Target: SMI1/KNR4 family protein, from Actinomycetes.

Target sequence: MNAFTRDGFVAWMERLAHLPWPMTLDAFTDLAPELGWHFTGYQYSFTADFAAGTRKVVVIDNEAGDVHTISFVLAKPSLEGVELLTELNDFFSSYVAAASETWGPPIRTVQGRNPVAAWTLPQACITEITRSEEKIHAKFLTPQGARFY

Starting binder sequence: RPPSLGDILRARLRASFPDVSPETVDELAAVFGDPEVVYIKANADVDGALTLAELAREAFDALMDAFLDVDPSDLDDALSDFARRLIRIRER

A model of the two together, with the target as the first chain:
Amino acid sequence: MNAFTRDGFVAWMERLAHLPWPMTLDAFTDLAPELGWHFTGYQYSFTADFAAGTRKVVVIDNEAGDVHTISFVLAKPSLEGVELLTELNDFFSSYVAAASETWGPPIRTVQGRNPVAAWTLPQACITEITRSEEKIHAKFLTPQGARFY
Amino acid sequence: RPPSLGDILRARLRASFPDVSPETVDELAAVFGDPEVVYIKANADVDGALTLAELAREAFDALMDAFLDVDPSDLDDALSDFARRLIRIRER
């Protein structure tokens, strides 16, 4: 399993929550190298150097040009395997526990085939995690993105 | 300045769906090319049936997932799939 640790997940969400929002996408692109993130040359697409490995990151702005959402994978199997969903469920539960311990009860949960949990973070940011059948990904919403969540 | 998501979506809708009216293209691009507008509409007080905005939010979330899974050179296909889903939603 190629996955963030629970502490790594929380630490990165806290780091993002403490950036000087609002930021335009252009300003974020200039800041990104300080995070170990690099614009790929293709709009909305970055690479990020995490302890769990280098990963794709999607950064979307709104019409005003302010960063709205930052998304990346928290956990994905290193090999395609039959026990995939059991491992993903264990990681998802671990992330939910860590997030709830840090930020309090989730503000939103969805049960079922693709469970979701979300929390309010400092500066009124939001982190949402989703477990699909193939991965767990995070959506970090800036104060601008969280405004109408 | 770089094109907005709305500009990109408009171009994709035009290229992939030449039979769709200019008014529909402009409506979809103006509403669903801005994640803030998508969220505003998804949170509008609407009865429990799935609304256009709720389905568009699901389609937008799926687009974000696709961006995470594909090489940057393949993002055009993800954007085209998003445009196609918006057309299907609009036709409901």

Every structure and every effect on binding described here is computed, using a model's own judgement of the interface; nothing has been measured.

## Variant 1: E36Q, I40L, F67T

Three binder residues change together. Glu36 and Ile40 sit in helix 3, and Phe67 in helix 4. E36Q removes a negative charge, I40L reshapes a greasy side chain, and F67T swaps a large aromatic ring for a small polar group. The starting design has no trustworthy modelled pose, so what the old residues touch cannot be said.

With E36Q, I40L and F67T, the hold of the binder on the target is predicted to loosen, and the starting design stays as the working design. The variant has no reliable pose either, so there are no contacts to explain the result, and the three substitutions cannot be told apart.

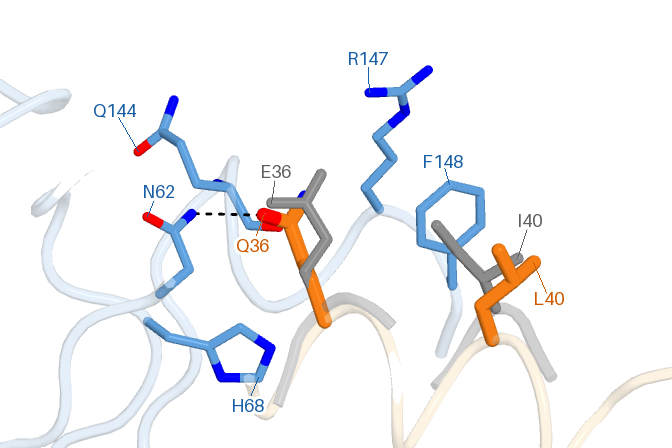
Close-up of E36Q and I40L in the binder, with the old side chains gray, the new ones orange, and the target's Asn62, His68, Gln144, Arg147 and Phe148 blue. The close-ups each come from a single predicted structure, whose polar contacts are dashed; a bond that most other predictions lack is treated as absent in the text.

## Variant 2: S4Q, N43D, D65N

Ser4 lies in the loop at the start of the binder, Asn43 in helix 3 and Asp65 in helix 4. S4Q lengthens a polar side chain, N43D adds a negative charge, and D65N takes one away. The old residues' contacts are still unknown.

S4Q, N43D and D65N are predicted to leave a weaker binder, so none is carried forward. The model still cannot place the binder with confidence. Two of the substitutions shift charge in opposite directions, but nothing here shows which of the three matters.

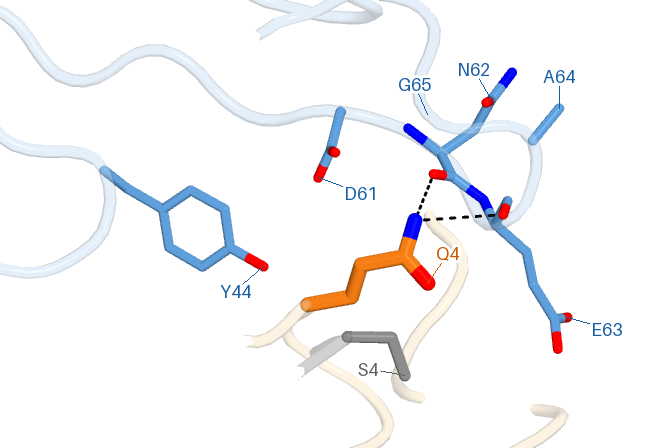
Close-up of S4Q in the binder, with the target's Tyr44, Asp61, Asn62, Glu63, Ala64 and Gly65.

## Variant 3: V20A

Val20 is in a binder loop, and this time it changes alone. Alanine is also nonpolar but smaller. Without a dependable pose for the working design, the old residue's surroundings remain unknown.

The V20A variant's predicted affinity for the target increases, and V20A joins the working design. The binder now has a pose that can be read, yet Ala20 makes no lasting contact with the target. The gain therefore belongs to this substitution, but the contacts do not explain it; an indirect effect within the binder is possible.

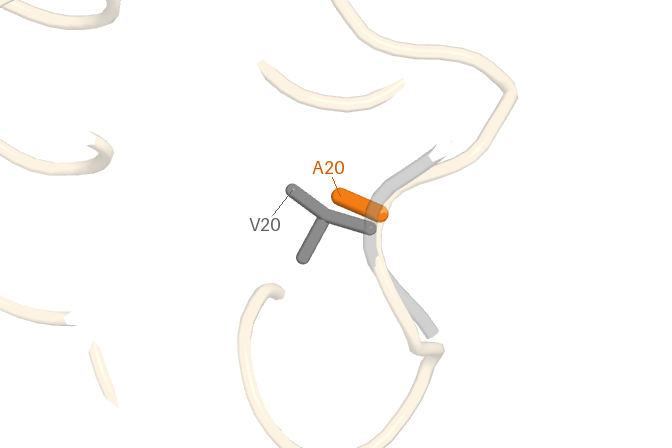
Close-up of V20A in the binder, where no target residue is close enough to be drawn.

## Variant 4: P2I, I8F

Pro2, in the binder's first loop, only grazes the target's Gln43. Ile8, in helix 1, lightly touches the target's Gln43 and Tyr44. P2I puts a greasy, flexible side chain in place of a rigid ring, and I8F brings in a bulkier aromatic one.

With P2I and I8F, the binder's hold on the target is predicted to loosen greatly, and both are dropped. The confident pose is lost, so there are no new contacts to read. The extra bulk of phenylalanine may fit poorly at position 8, but the pair does not isolate it.

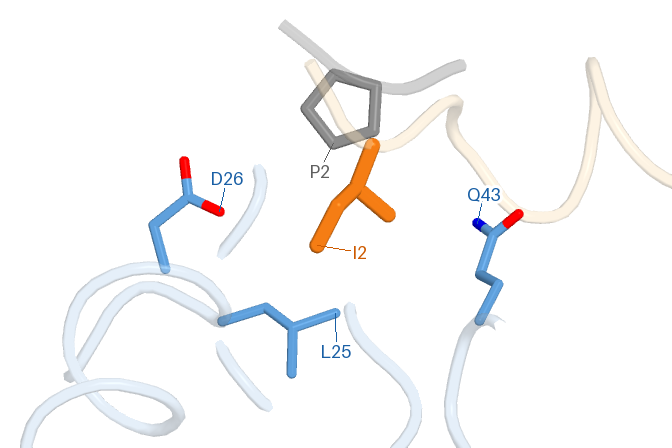
Close-up of P2I in the binder, with the target's Leu25, Asp26 and Gln43.

## Variant 5: P3L, P35F, S73Y

Pro3, in the first loop, makes a hydrogen bond to the target's Gln43 through its backbone. Pro35, at helix 3, packs against the target's Ile60, Asn62 and His68. Ser73, in the loop before helix 5, lightly touches the target's Tyr42. All three become larger: leucine, phenylalanine and tyrosine.

P3L, P35F and S73Y are predicted to leave a far weaker binder, and the working design is unchanged. No reliable pose survives. Added bulk at places already close to the target is a plausible cause, though which of the three does the harm is unknown.

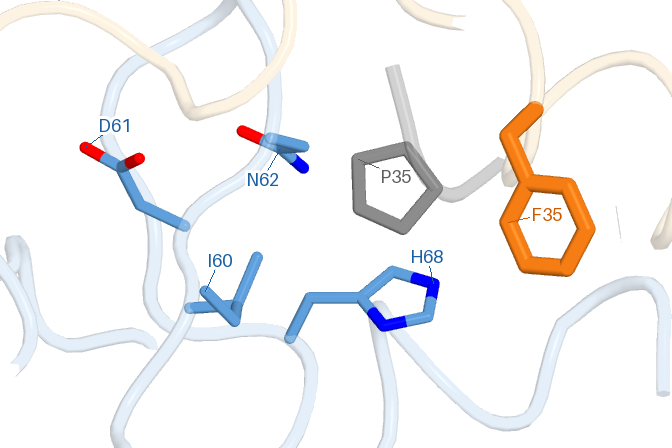
Close-up of P35F in the binder, with the variant laid onto the working design's pose and the target's Ile60, Asp61, Asn62 and His68 drawn.

## Variant 6: G33A

Gly33 is in helix 2 of the binder and comes only lightly against the target's Glu63. G33A adds a single methyl group, and it is the only substitution.

The G33A variant's predicted affinity for the target decreases sharply, so Gly33 stays. The model no longer finds a confident pose. Because nothing else changes, the loss can be assigned to this position. The likely reason is size: there may be no room here for even a small side chain.

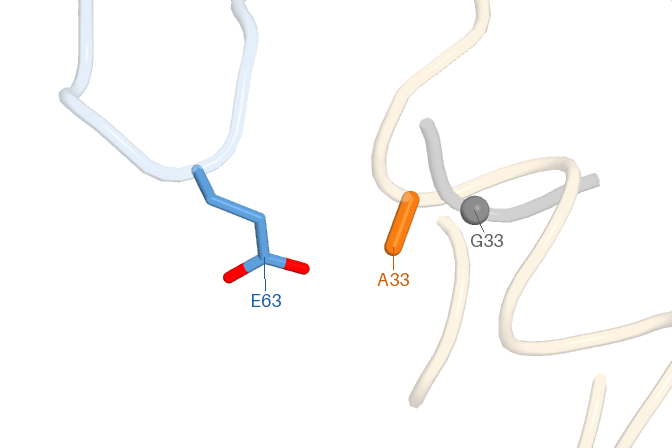
Close-up of G33A in the binder, with the target's Glu63.

## Variant 7: L50D, M64T

Leu50, in a binder loop, has no steady contact with the target. Met64, in helix 4, packs against the target's Val58 and Ile60. L50D turns a greasy residue into a charged one, and M64T replaces a long nonpolar side chain with a short polar one.

With L50D and M64T, the hold of the binder on the target is predicted to tighten, and both enter the working design. Asp50 still has no steady contact. Thr64 lightly touches the target's Ile60, Ser71 and Lys139. Elsewhere, the binder's Phe67 now packs on the target's Tyr44, while Pro35 no longer packs on Ile60. A shorter residue at 64 may let its neighbors settle better, but the two substitutions are not separated.

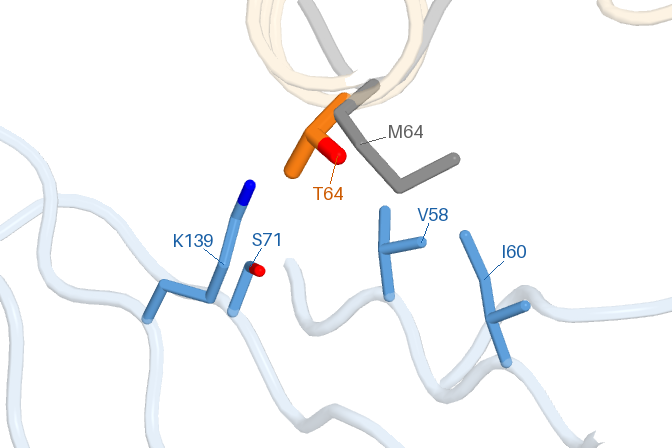
Close-up of M64T in the binder, with the target's Val58, Ile60, Ser71 and Lys139.

## Variant 8: P2I, G33A, V70G

Pro2 still grazes the target's Gln43, and Gly33 the target's Glu63. Val70, in the loop after helix 4, makes a backbone hydrogen bond to the target's Lys56. V70G strips away its side chain, while P2I and G33A return in a new combination.

P2I, G33A and V70G are predicted to leave a far weaker binder, and all three are discarded. The confident pose disappears. G33A did the same by itself in an earlier working design, so it may be enough to account for this result; P2I and V70G cannot be judged from it.

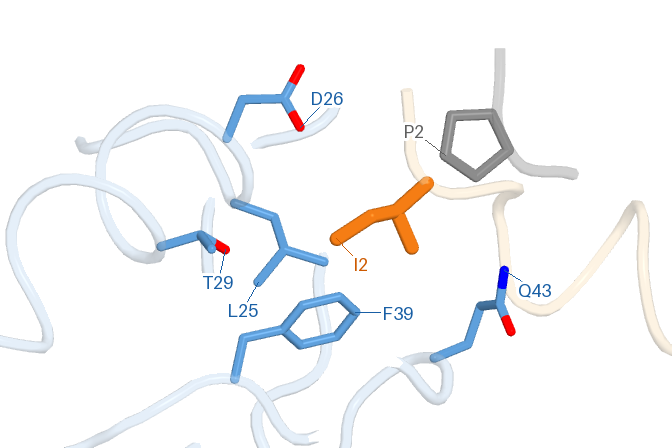
Close-up of P2I in the binder, with the target's Leu25, Asp26, Thr29, Phe39 and Gln43.

## Variant 9: P2I, P3E

Pro2 lightly touches the target's Gln43, and Pro3 holds the same residue with a backbone hydrogen bond. P2I brings in a greasy side chain, and P3E a negatively charged one.

The P2I, P3E variant's predicted affinity for the target increases, and both substitutions are kept. Ile2 still only brushes Gln43, and Glu3 keeps the backbone hydrogen bond. The binder's Phe67 gains a backbone hydrogen bond to the target's Lys56. The bond at position 3 probably survives because it does not rely on the side chain. The local contacts hardly change, so they explain little of the gain.

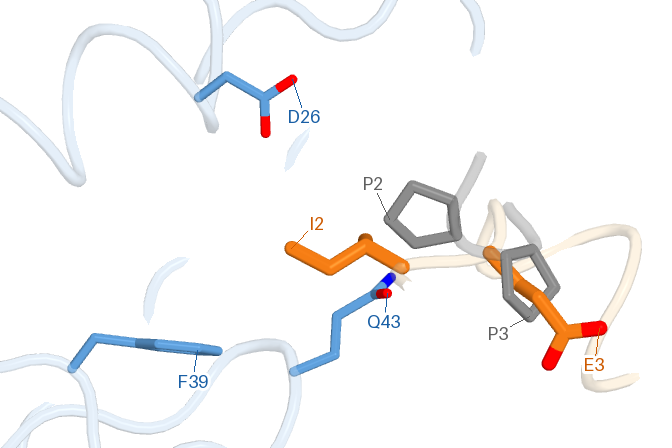
Close-up of P3E and P2I in the binder, with the target's Asp26, Phe39 and Gln43.

## Variant 10: N43T, D71P

Asn43, in helix 3, uses its side chain to hydrogen-bond to the backbone of the target's Phe148. Asp71, in the loop after helix 4, lightly touches the target's Lys56. N43T gives a shorter polar side chain, and D71P removes a negative charge.

With N43T and D71P, the binder's hold on the target is predicted to loosen greatly, and neither is adopted. Thr43 has only slight contact with the target's Phe148 and Tyr149, without the hydrogen bond. Pro71 still touches Lys56 lightly. Contact with the target's Tyr42 passes from the binder's Ser73 to its Leu75. Losing the Asn43 hydrogen bond is a likely part of the cost, but D71P may contribute.

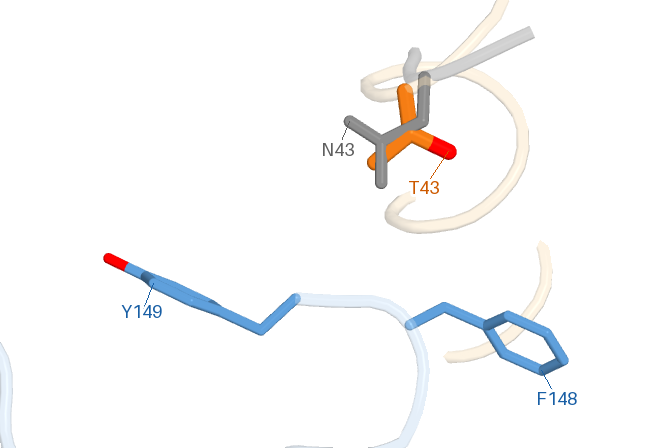
Close-up of N43T in the binder, with the target's Phe148 and Tyr149.

## Variant 11: F67W, D69N

Phe67, in helix 4, packs on the target's Val58 and Ile60 and has a backbone hydrogen bond to Lys56. Asp69, in the same helix, forms a salt bridge with the target's Lys135. F67W enlarges the aromatic group, and D69N removes the charge.

F67W and D69N are predicted to leave a weaker binder, and the working design stands. Trp67 hydrogen-bonds to the backbone of the target's Gln43 and packs on Tyr44 and Val58, but the bond to Lys56 is gone. Asn69 only lightly touches the target's Lys56, Lys76 and Lys135. Ile2 gains packing on the target's Leu25, while Leu68 loses His137 and Ser73 loses Tyr42. An uncharged residue facing lysines probably costs some attraction, though the tryptophan may also be at fault.

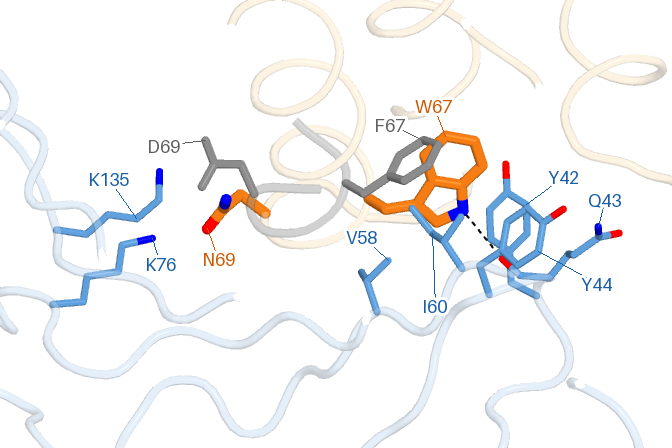
Close-up of F67W and D69N in the binder, with the target's Tyr42, Gln43, Tyr44, Val58, Ile60, Lys76 and Lys135.

## Variant 12: G33S, I40F, R57W

Gly33 now has no steady contact with the target. Ile40, in helix 3, packs on the target's Phe148. Arg57, in helix 4, sits near the target's Arg108, a pairing of like charges. G33S adds a small polar side chain, I40F a larger aromatic one, and R57W replaces the charge with a broad ring system.

The G33S, I40F, R57W variant's predicted affinity for the target decreases sharply, and nothing is carried forward. The binder takes up a different pose. Ser33 and Phe40 have no steady contacts, and Trp57 lightly touches the target's His68 and Lys139. Removing the like charge evidently does not make up for the rest, but the shifted pose prevents a residue-by-residue explanation.

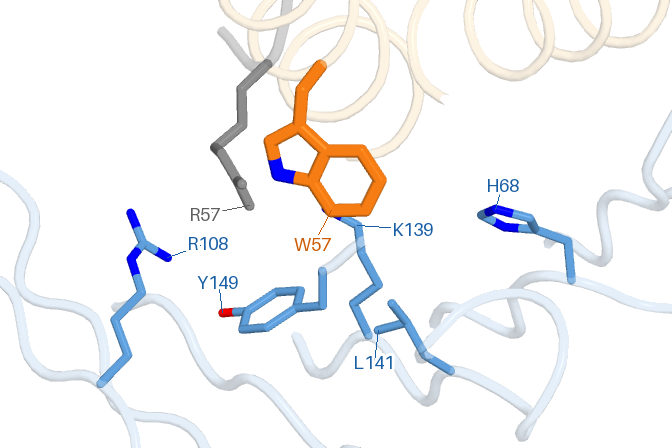
Close-up of R57W in the binder, with the target's His68, Arg108, Lys139, Leu141 and Tyr149.

## Variant 13: G33T, S73D

Gly33 has no steady target contact, while Ser73 packs on the target's Tyr42. G33T adds a branched side chain, and S73D a negative charge.

With G33T and S73D, the hold of the binder on the target is predicted to loosen greatly, and both are rejected. No confident pose remains. Bulk at position 33 is again a reasonable suspect, but a charge beside Tyr42 could also hurt.

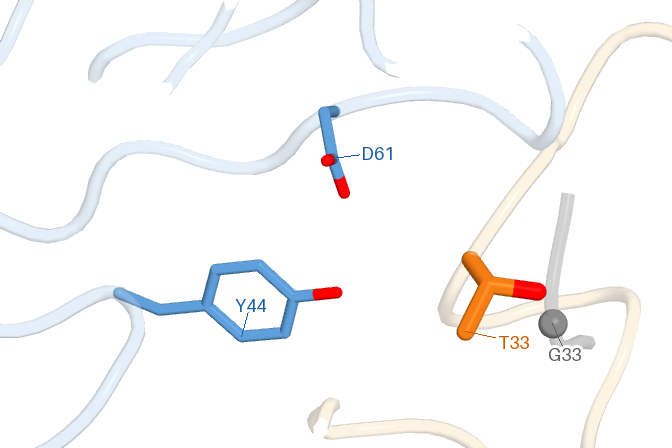
Close-up of G33T in the binder, with the target's Tyr44 and Asp61.

## Variant 14: Y39E

Tyr39, in helix 3, packs against four target residues: His68, Leu141, Phe148 and Tyr149. Y39E replaces its aromatic ring with a negatively charged side chain, and nothing else changes.

Y39E is predicted to leave a far weaker binder, so Tyr39 remains. The confident pose is lost, and the loss can be assigned to this position. An acid is probably a poor substitute for an aromatic ring in these largely aromatic and greasy surroundings.

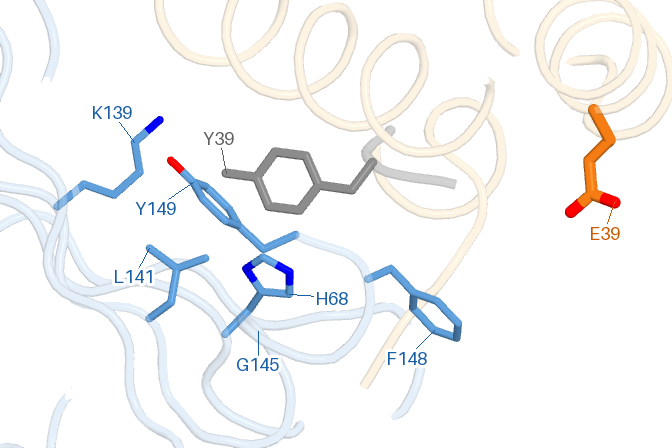
Close-up of Y39E in the binder, with the variant laid onto the working design's pose and the target's His68, Leu141, Gly145, Phe148 and Tyr149 drawn.

## Variant 15: I2R, T51S, L86Y

Ile2 lightly touches the target's Gln43. Thr51, in helix 4, and Leu86, in helix 5, have no steady target contact. I2R introduces a positive charge, T51S trims a methyl group, and L86Y exchanges a greasy side chain for a larger aromatic one.

The I2R, T51S, L86Y variant's predicted affinity for the target decreases sharply, and the working design is retained. The model offers no reliable pose. The old contacts are too sparse to explain so large a loss, and the substitutions remain entangled.

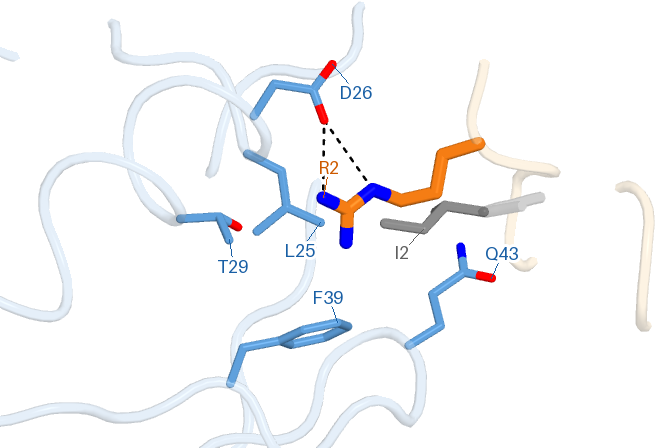
Close-up of I2R in the binder, with the target's Leu25, Asp26, Thr29, Phe39 and Gln43.

## Variant 16: E3D, I8L, D65E

Glu3 makes its backbone hydrogen bond to the target's Gln43, and Ile8 lightly touches Gln43 and Tyr44. Asp65, in helix 4, forms a salt bridge with the target's Lys135. E3D shortens an acid, D65E lengthens one, and I8L changes the shape of a greasy side chain.

With E3D, I8L and D65E, the binder's hold on the target is predicted to tighten, and all three are adopted. Asp3 and Leu8 keep the earlier contacts. Glu65 keeps the salt bridge, packs on Lys135 and adds a hydrogen bond to the target's Ser132. Leu68 gains packing on Lys56 and Leu75 on Tyr42, while Phe67 loses its backbone bond to Lys56. The longer acid's extra reach probably helps, though the other two substitutions may share the credit.

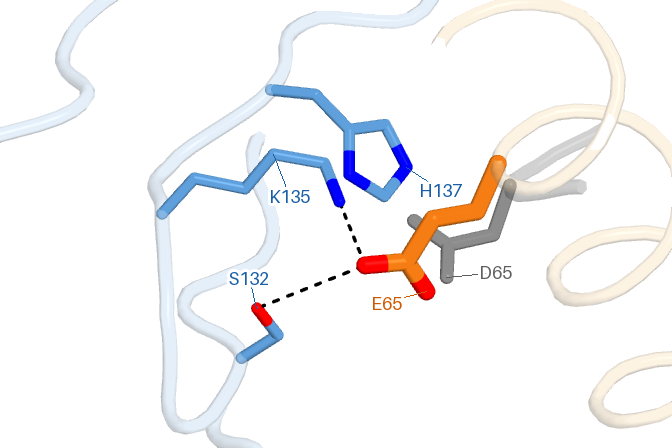
Close-up of D65E in the binder, with the target's Ser132, Lys135 and His137.

## The best design

The last variant is the best overall, and is predicted to bind far more strongly than the starting design. It carries P2I, P3D, I8L, V20A, L50D, M64T and D65E.

Final binder sequence: RIDSLGDLLRARLRASFPDASPETVDELAAVFGDPEVVYIKANADVDGADTLAELAREAFDALTEAFLDVDPSDLDDALSDFARRLIRIRER

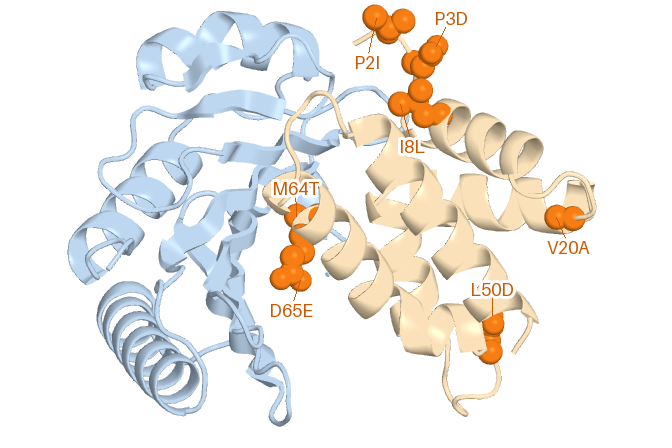
The whole final complex, with the target pale blue, the binder pale orange, and the side chains that differ from the start shown as orange spheres.

## What this target wants from a binder

The predictions favor a large aromatic residue at binder position 39, against the target's His68, Leu141, Phe148 and Tyr149. Glutamate there, tested alone, loses the pose. They also favor glycine at position 33: alanine alone is very costly, and serine and threonine appear only in variants that fare badly.

Acids in helix 4 suit the target's lysines. Glu65 and Asp69 both pair with Lys135, and Asp61 pairs with Lys139. Losing the charge at 65 or 69 coincides with weaker predicted binding, always alongside other changes.

Greasy contacts fill in around these charges. Phe67 packs on Tyr44 and Val58, and Leu68 lies across several strand residues; threonine and tryptophan at 67 both occur in weaker variants. Ile40 packs on Phe148, and neither leucine nor phenylalanine there appears in an improved variant. Asn43 is worth keeping for its hydrogen bonds to the backbone of Phe148 and Tyr149.

At position 3 the contact comes from the backbone, so the side chain seems freer: glutamate and aspartate both occur in improved designs. Position 2 accepts isoleucine in the best design, while arginine appears only in a much weaker one. Small residues at 35 and 73 are the safer choice, since larger ones there, and aspartate at 73, come only with large predicted losses.

Finally, V20A helps without touching the target. Contacts are a guide to this interface, not a full account of it.